# Fitting a minibinder to a Rap1a domain protein from Cupriavidus

A phenylalanine sits in a loop beside a glycine-rich helix on our target, a Rap1a immunity protein domain-containing protein from Cupriavidus. We began with an 88-residue minibinder facing that site. All structures and rankings here came from computer predictions of the interface, and none was checked in the lab.

Target sequence: MKKALAAAAILFTLHTPAAHAVAIFGNIDCGKWVRTPNNTQKTWLLGYLSGLAQGLSKPGFDPLNKLNSAEQAYLWMDNYCATHPLKSEADGAEELWFELIKAK

Starting binder: MLEIIAKALLQLARDAVKNDDIYDEAIEASEYFQKRVTKLVDEIDDDDDDDDDDDKEEKQEELEYVFFIAAQVEPLLAIAKILKEEDN

Predicted complex (target, then binder):
């Protein structure tokens, strides 16, 4: 019960603008992702997803296992940023995390 | 050298998720680390054409590695912050 409430609070706060850290080190906006994709920012995406998993995953709950390849994450970010030019790479990574939670 | 600092910071960030007493220490370490990474970036830019390619390639590889670690630290610190605020 207590862990479920904490997980919900984390998910809710991550989705709110007040929780976004404007100075997320290494984060870029979606315009830059679309315009100048490079291996450094692709690696950053995978690192951010890994950090989310390290903080939120537990035995029996590992959404990142539903991701079949790094290329799926890159394609997700391409599609996300193509339709959300004012969002950031961190925003897209968090939305992918929630998408993986919902996937079966 | 910077890789060692990055690994220590990552572990500190993981620990901060589990123990909110060390959150402020983790943030201070992250700020120091970010300054060191920024300095490495500046050194790569200042190492113009007079360095050999092997030396520049080693610095780039170090930068890639620590940047990957930095990316992992950021969500951990965000999670730790949320958890720290919930404990009141």
């Amino acid at each position: 019960m207590k862990k479920a409430l904490a997980a919900a609070a984390i998910l809710f706060t991550l989705h709110t603008p007040a929780a976004h850290a404007v100075a997320i080190f290494g984060n870029i906006d979606c315009g830059k992702w679309v315009r100048t994709p490079n291996n450094t920012q692709k690696t950053w995406l995978l690192g951010y997803l890994s950090g989310l998993a390290q903080g939120l995953s537990k035995p029996g709950f590992d959404p990142l296992n539903k991701l079949n390849s790094a290329e799926q994450a890159y394609l997700w970010m391409d599609n996300y940023c193509a339709t959300h030019p004012l969002k950031s790479e961190a925003d897209g990574a968090e939305e992918l995390w929630f998408e993986l939670i919902k996937a079966k | 050298m910077l890789e060692i600092i990055a690994k220590a910071l990552l572990q500190l960030a993981r620990d901060a998720v589990k123990n909110d007493d060390i959150y402020d220490e983790a943030i201070e370490a992250s700020e120091y680390f970010q300054k060191r990474v920024t300095k490495l970036v500046d050194e790569i830019d200042d190492d113009d054409d007079d360095d050999d390619d092997d030396d520049k390639e080693e610095k780039q590889e170090e930068l890639e590695y620590v940047f990957f670690i930095a990316a992992q630290v950021e969500p951990l610190l965000a999670i730790a912050k949320i958890l720290k605020e919930e404990d009141n």

The binder's third helix, from F67 to L83, made most of the contacts, running along the target helix that carries T40, W44, G47, G51 and Q54. Its second helix met the target's loop phenylalanine, F25, and its first offered R14 to target Q54. Each round mutated the working design, the best binder so far, and was compared with it.

## Round 1: Q72L and I79F

Q72L with I79F ranked far lower. Binder Q72 had hydrogen-bonded to target Q54, while I79 lay against target I10, G55 and L56. Leucine cannot make that bond and phenylalanine needs more room, but the variant could not be placed reliably, so the cause remained uncertain.

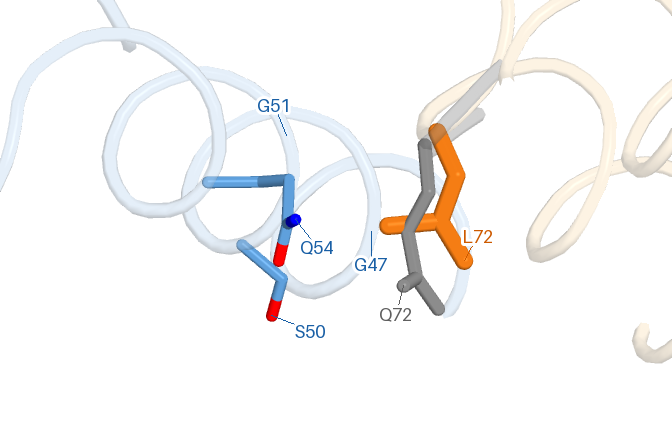
Q72L near target G47, S50, G51 and Q54, with the old side chain gray, the new one orange and target residues blue. Here and below, any dashes link polar atoms that lie close in one sampled model; some don't hold up in repeat predictions, and the text doesn't count them.

## Round 2: P75R and L83V

Pairing P75R with L83V dropped the ranking sharply. Binder P75 had nestled against target Y48, G51 and L52, and L83 against target I10. No dependable binding arrangement emerged, though a long, charged arginine plausibly did not fit where the compact proline had been.

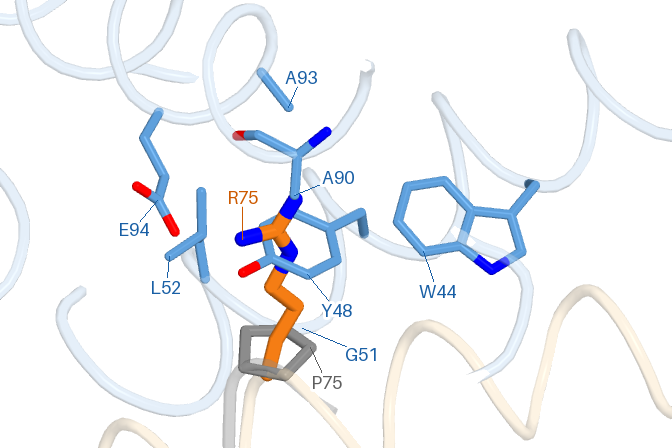
P75R, overlaid on the earlier complex, near target Y48, G51 and L52.

## Round 3: E74P and L83M

With E74P and L83M, the binder ranked much lower. E74 had touched target I24, F25 and Y48, but proline kept only I24, and M83 let go of target I10. Binder F33 replaced V37 against F25. A second proline beside P75 may have distorted the third helix.

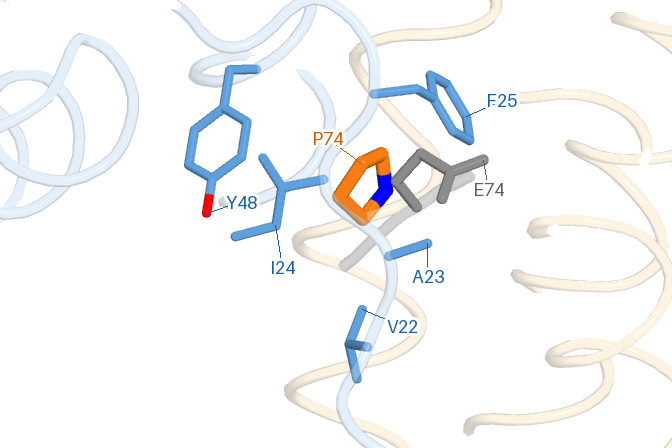
E74P near target I24, F25 and Y48.

## Round 4: L10V and E64R

L10V and E64R together ranked lower. Binder position 10 only grazed target Q54 either way. Arginine at 64 pressed against target N39 and T40, where glutamate had barely reached T40, but binder F67 lost target G26. The added contact brought no net benefit.

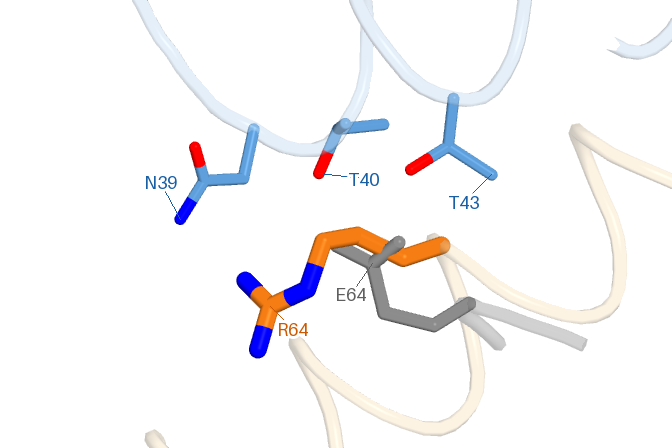
E64R near target N39, T40 and T43.

## Round 5: P75A and L83R

P75A plus L83R ranked higher and became the working design. Alanine kept proline's contacts with target Y48, G51 and L52, while R83 had no stable partner after giving up target I10. Binder A71, Q72 and I79 gained target Y48, G51 and L52, respectively. Alanine restores the backbone NH that proline lacks, which may have let the helix settle closer, although neither mutation was tested alone.

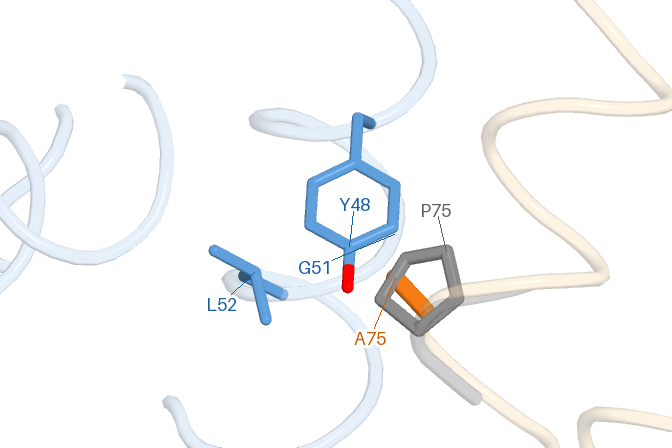
P75A near target Y48, G51 and L52.

## Round 6: E64Y and L76Q

The variant carrying E64Y and L76Q ranked lower. In the new working design, E64 hydrogen-bonded to target T40 and T43; tyrosine merely rested on N39 and T40. Q76 traded leucine's packing on target G51 and Q54 for a hydrogen bond to the G51 backbone. Either exchange could have been costly.

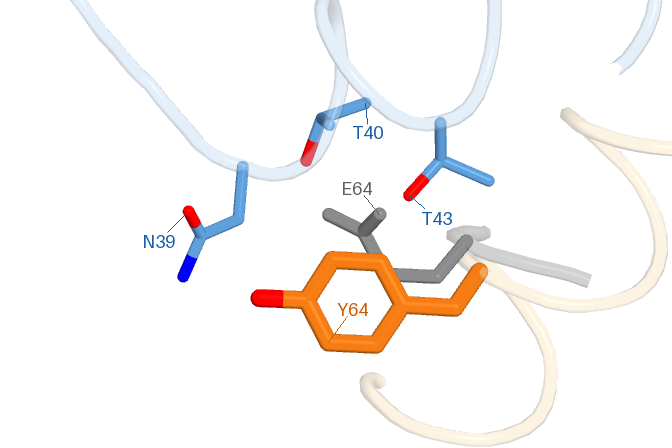
E64Y near target N39, T40 and T43.

## Round 7: L76D and A78N

L76D with A78N fell far down the ranking. Aspartate only skimmed the target G51 and Q54 that leucine had covered. N78 formed hydrogen bonds to target Y48 and E94, where alanine had just brushed target L14, but binder R14 and Q72 both lost their bonds to Q54. A charge at 76 probably suited this surface poorly.

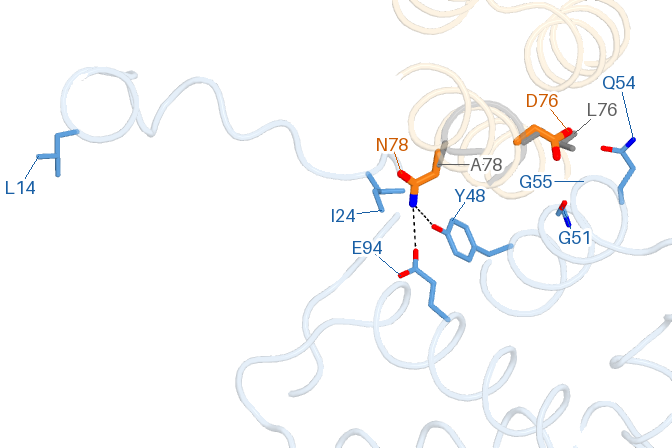
L76D and A78N near target Y48, G51, Q54 and E94.

## Round 8: A71G and A78V

A71G and A78V ranked higher, and both were carried forward. Alanine 71 had sat against target W44, G47 and Y48, which glycine hardly touched, and V78 made only glancing contact with Y48. The gains came elsewhere: binder Q72 formed a backbone-to-backbone hydrogen bond with target G47, and L63 reached T40, although F67 lost F25 and G26. Removing the methyl at 71 may have let the helices draw together.

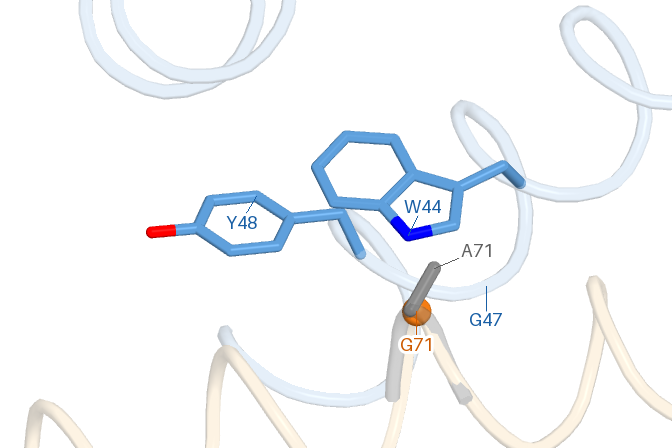
A71G, with the old binder overlaid on the new complex, near target W44, G47 and Y48.

## Round 9: Q34E and E64S

Introducing Q34E and E64S lowered the ranking. Binder position 34 stayed on target F25. Serine at 64 kept a backbone hydrogen bond with target T43 but no longer reached N39 or T40, and binder Q60 and L63 also lost T40. That end of the interface appeared to loosen.

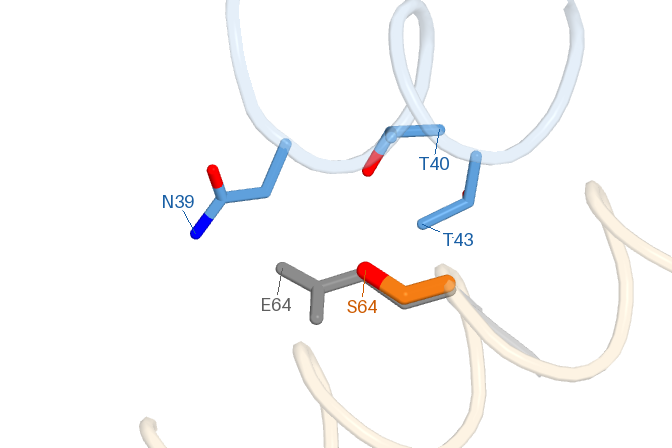
E64S, with the old binder overlaid, near target N39, T40 and T43.

## Round 10: V17A and A70L

V17A combined with A70L ranked lower. Binder position 17 lost a faint touch on target G55, while L70 kept alanine's contact with target F25 and added W44. The contacts did not explain the decline, though leucine may have crowded those rings.

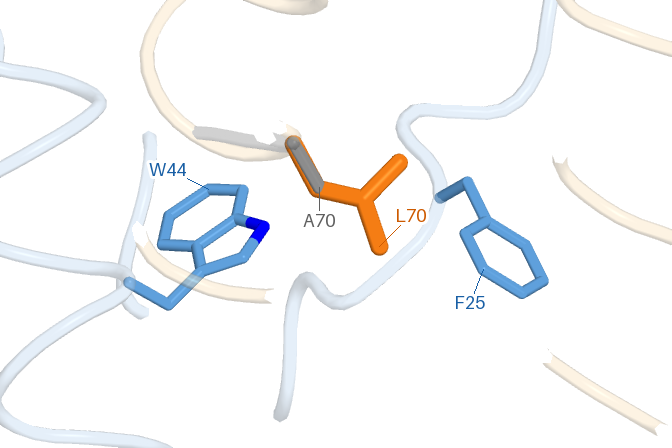
A70L near target F25 and W44.

## Round 11: Q34M and F67I

The ranking went down with Q34M and F67I. Binder position 34 moved from target F25 to V22. Isoleucine kept phenylalanine's contacts with target T40 and W44 and added T43, yet binder Q60, L63 and E64 all lost T40. A branched side chain may have fitted beside W44 less well than a flat ring.

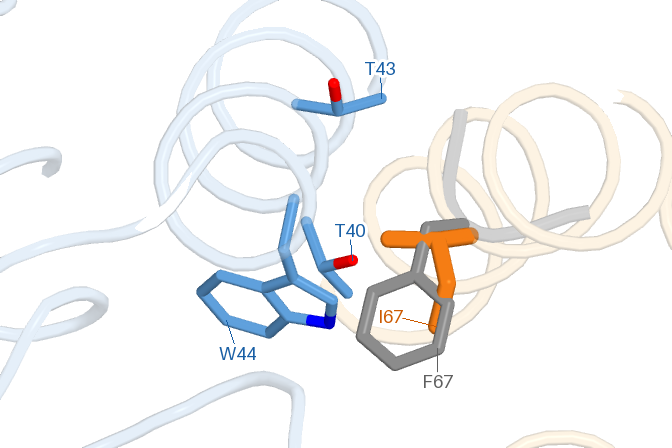
F67I, with the old binder overlaid, near target T40, T43 and W44.

## Round 12: E31R and G71P

E31R and G71P ranked lower as a pair. Binder position 31 stayed clear of the target. Proline pressed into target W44, G47 and Y48, which glycine had only grazed; the binder shifted, and its Q60, L63 and E64 lost T40. The ring likely wedged the helices apart.

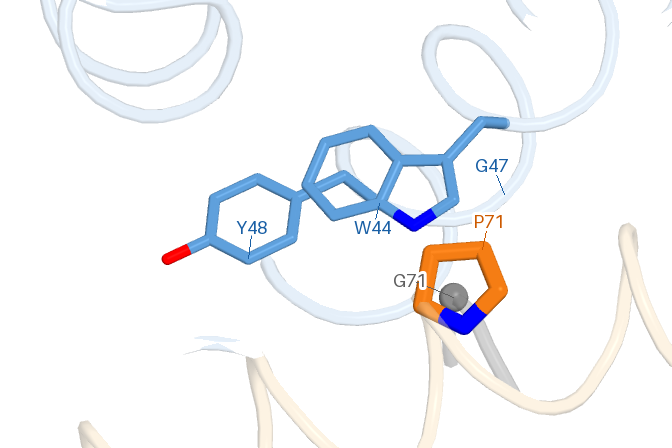
G71P, with the old binder overlaid, near target W44, G47 and Y48.

## Round 13: E31H and Y32I

E31H with Y32I left the ranking about level, so the working design stood. Neither position, both in the binder's second helix, had lasting contact with the target before or after.

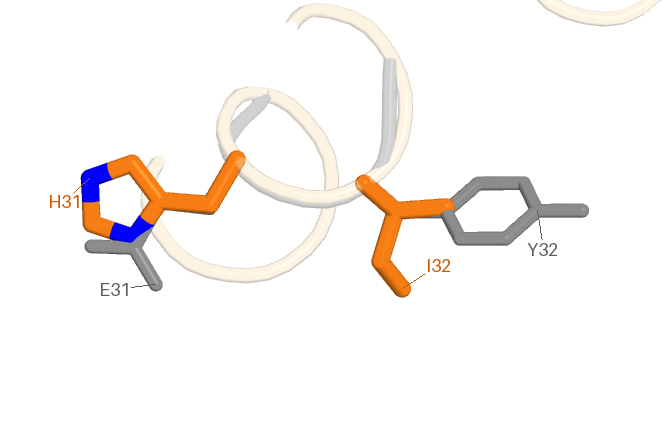
E31H and Y32I, with the old binder overlaid and no target residue close enough to draw.

## Round 14: E31S and K81Q

E31S and K81Q ranked much the same and were not kept. Binder position 31 again stayed away from the target, and Q81 gained only a light brush with target V22, apparently too peripheral to matter.

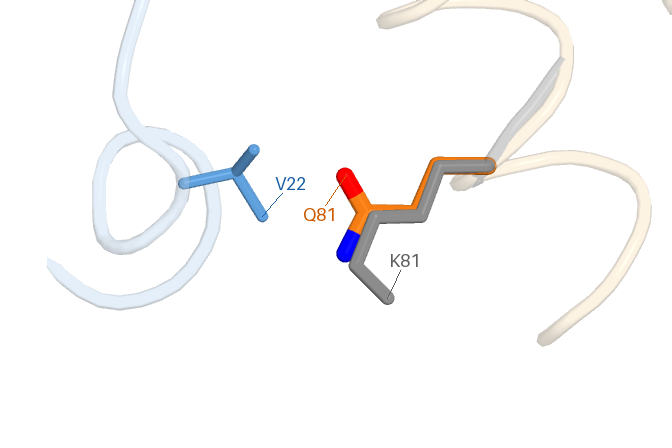
K81Q, with the old binder overlaid, near target V22.

## Round 15: E28N and L76V

A lower ranking followed E28N and L76V. Binder position 28 had no regular target partner in either form. Valine at 76 held target G51 but lost Q54, suggesting that leucine's extra length was useful.

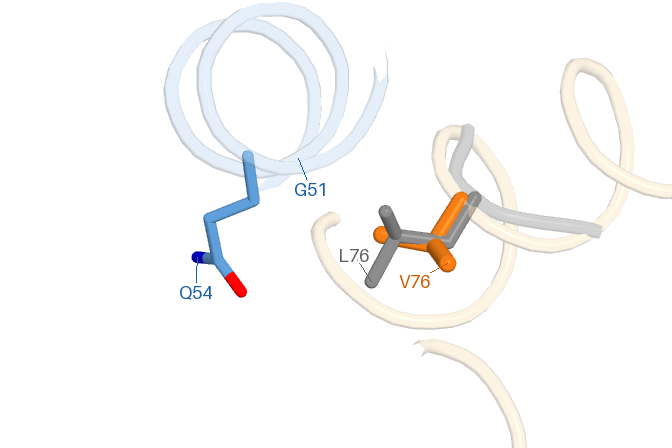
L76V, with the old binder overlaid, near target G51 and Q54.

## Round 16: M1S and F67Y

M1S with F67Y ranked higher, and both joined the working design. Binder position 1 remained off the interface, and tyrosine lay against target T40 and W44 just as phenylalanine had. Its hydroxyl might suit this partly polar patch, but no new contact accounted for the gain.

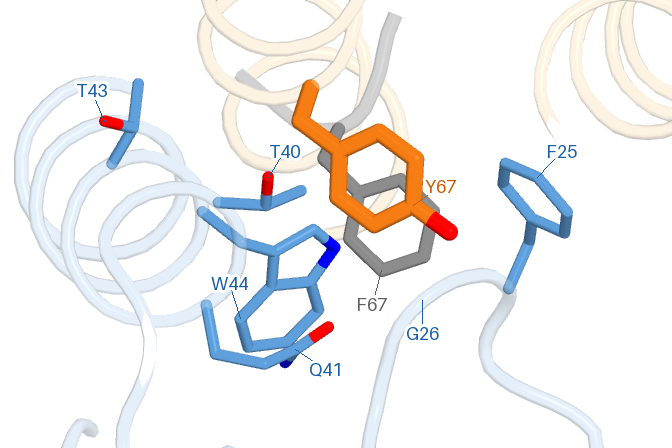
F67Y near target F25, T40 and W44.

## Round 17: Q72H and L76V

Q72H alongside L76V ranked far lower. Histidine kept the backbone bond to target G47 and added hydrogen bonds to S50 and the G51 backbone, while V76 this time retained both G51 and Q54. However, binder positions 72 and 14 both stopped hydrogen-bonding to Q54. As in round 7, that double loss accompanied a large drop.

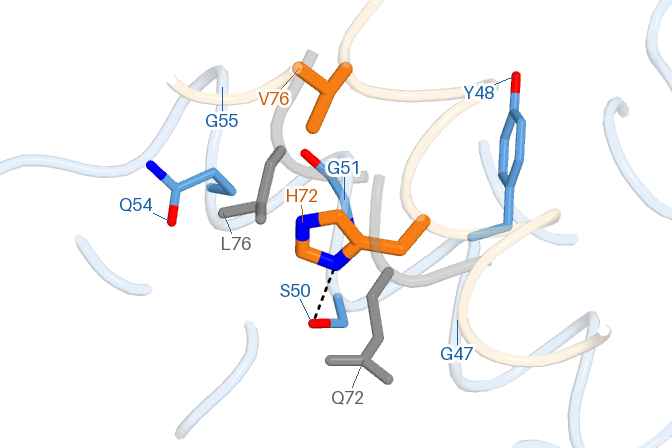
Q72H and L76V near target G47, S50, G51 and Q54.

## Round 18: Q34F and E74F

Together, Q34F and E74F ranked lower. Binder F34 still met target F25. F74 kept target I24 and F25 but lost Y48 and glutamate's hydrogen bond to the F25 backbone. Extra hydrophobic contacts, including binder Y67 on F25, seemingly could not make up for that.

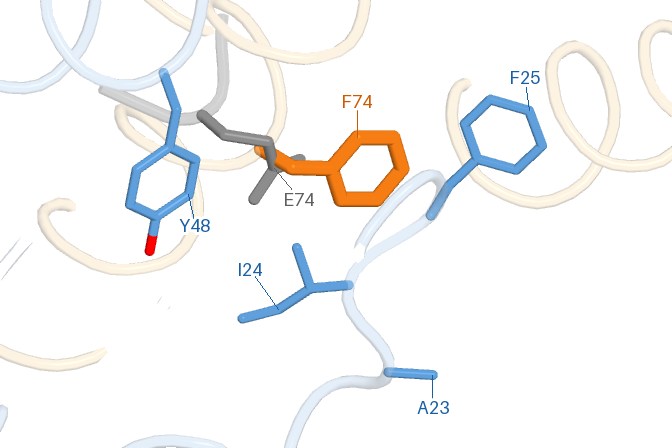
E74F near target I24, F25 and Y48.

## Round 19: L63A and G71A

L63A and G71A sent the ranking lower. Binder positions 63 and 60 lost target T40. Alanine at 71 again leaned on target W44, G47 and Y48, and the backbone bond between binder Q72 and G47 disappeared. This supported the idea that glycine allowed a closer approach, though L63A may have contributed.

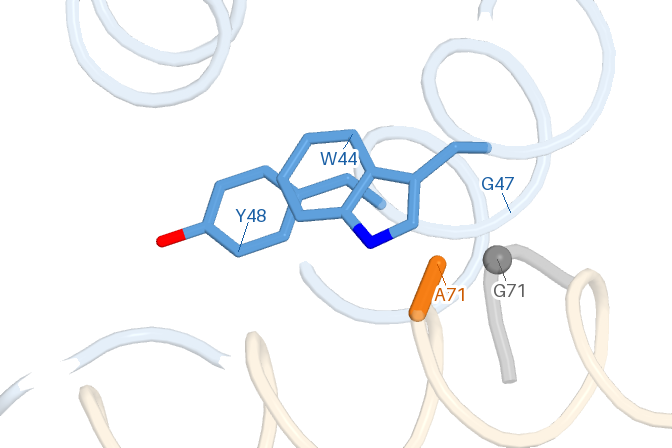
G71A near target W44, G47 and Y48.

## The final design

The best design came from round 16 and carried M1S, F67Y, A71G, P75A, A78V and L83R. It ranked far higher than the start, with a confidently predicted interface in which binder R83 now hydrogen-bonded to the backbone of target G55.

Final binder: SLEIIAKALLQLARDAVKNDDIYDEAIEASEYFQKRVTKLVDEIDDDDDDDDDDDKEEKQEELEYVYFIAGQVEALLVIAKIRKEEDN

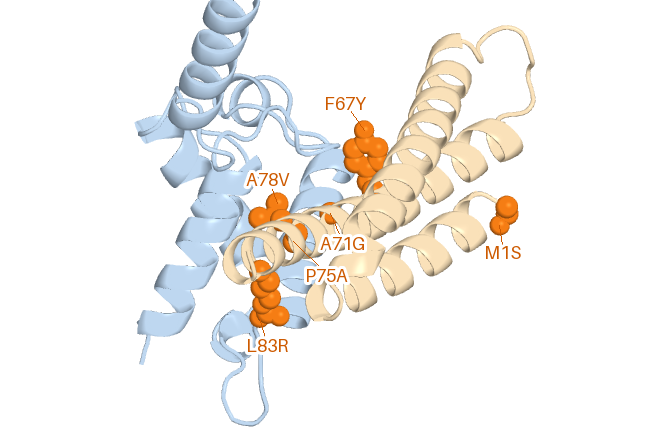
The final complex, with the target pale blue, the binder pale orange and side chains that differ from the start as orange spheres.

## What this target wants

The predictions favored a binder helix lying close along target G47, G51 and G55, with small residues facing it: glycine at binder position 71 and alanine at 75. Around these, they favored an aromatic ring at 67 beside target W44, F68 against T43 and L46, a full-length leucine at 76, and I79 against L52 and L56.

Polar contacts framed that core. The best design kept binder R14 and Q72 bonded to target Q54, and E74 bonded to the backbone of target F25, whose ring met binder Q34, V37 and A70. Binder Q60, L63 and E64 held target T40.

The predictions argued against proline at binder positions 71, 74 and 75, bulk at 70 and 75, shorter or polar residues at 76, and replacing E64, Q72 or E74, even when new contacts appeared. Because mutations came in pairs, these preferences remain inferences about predicted binding.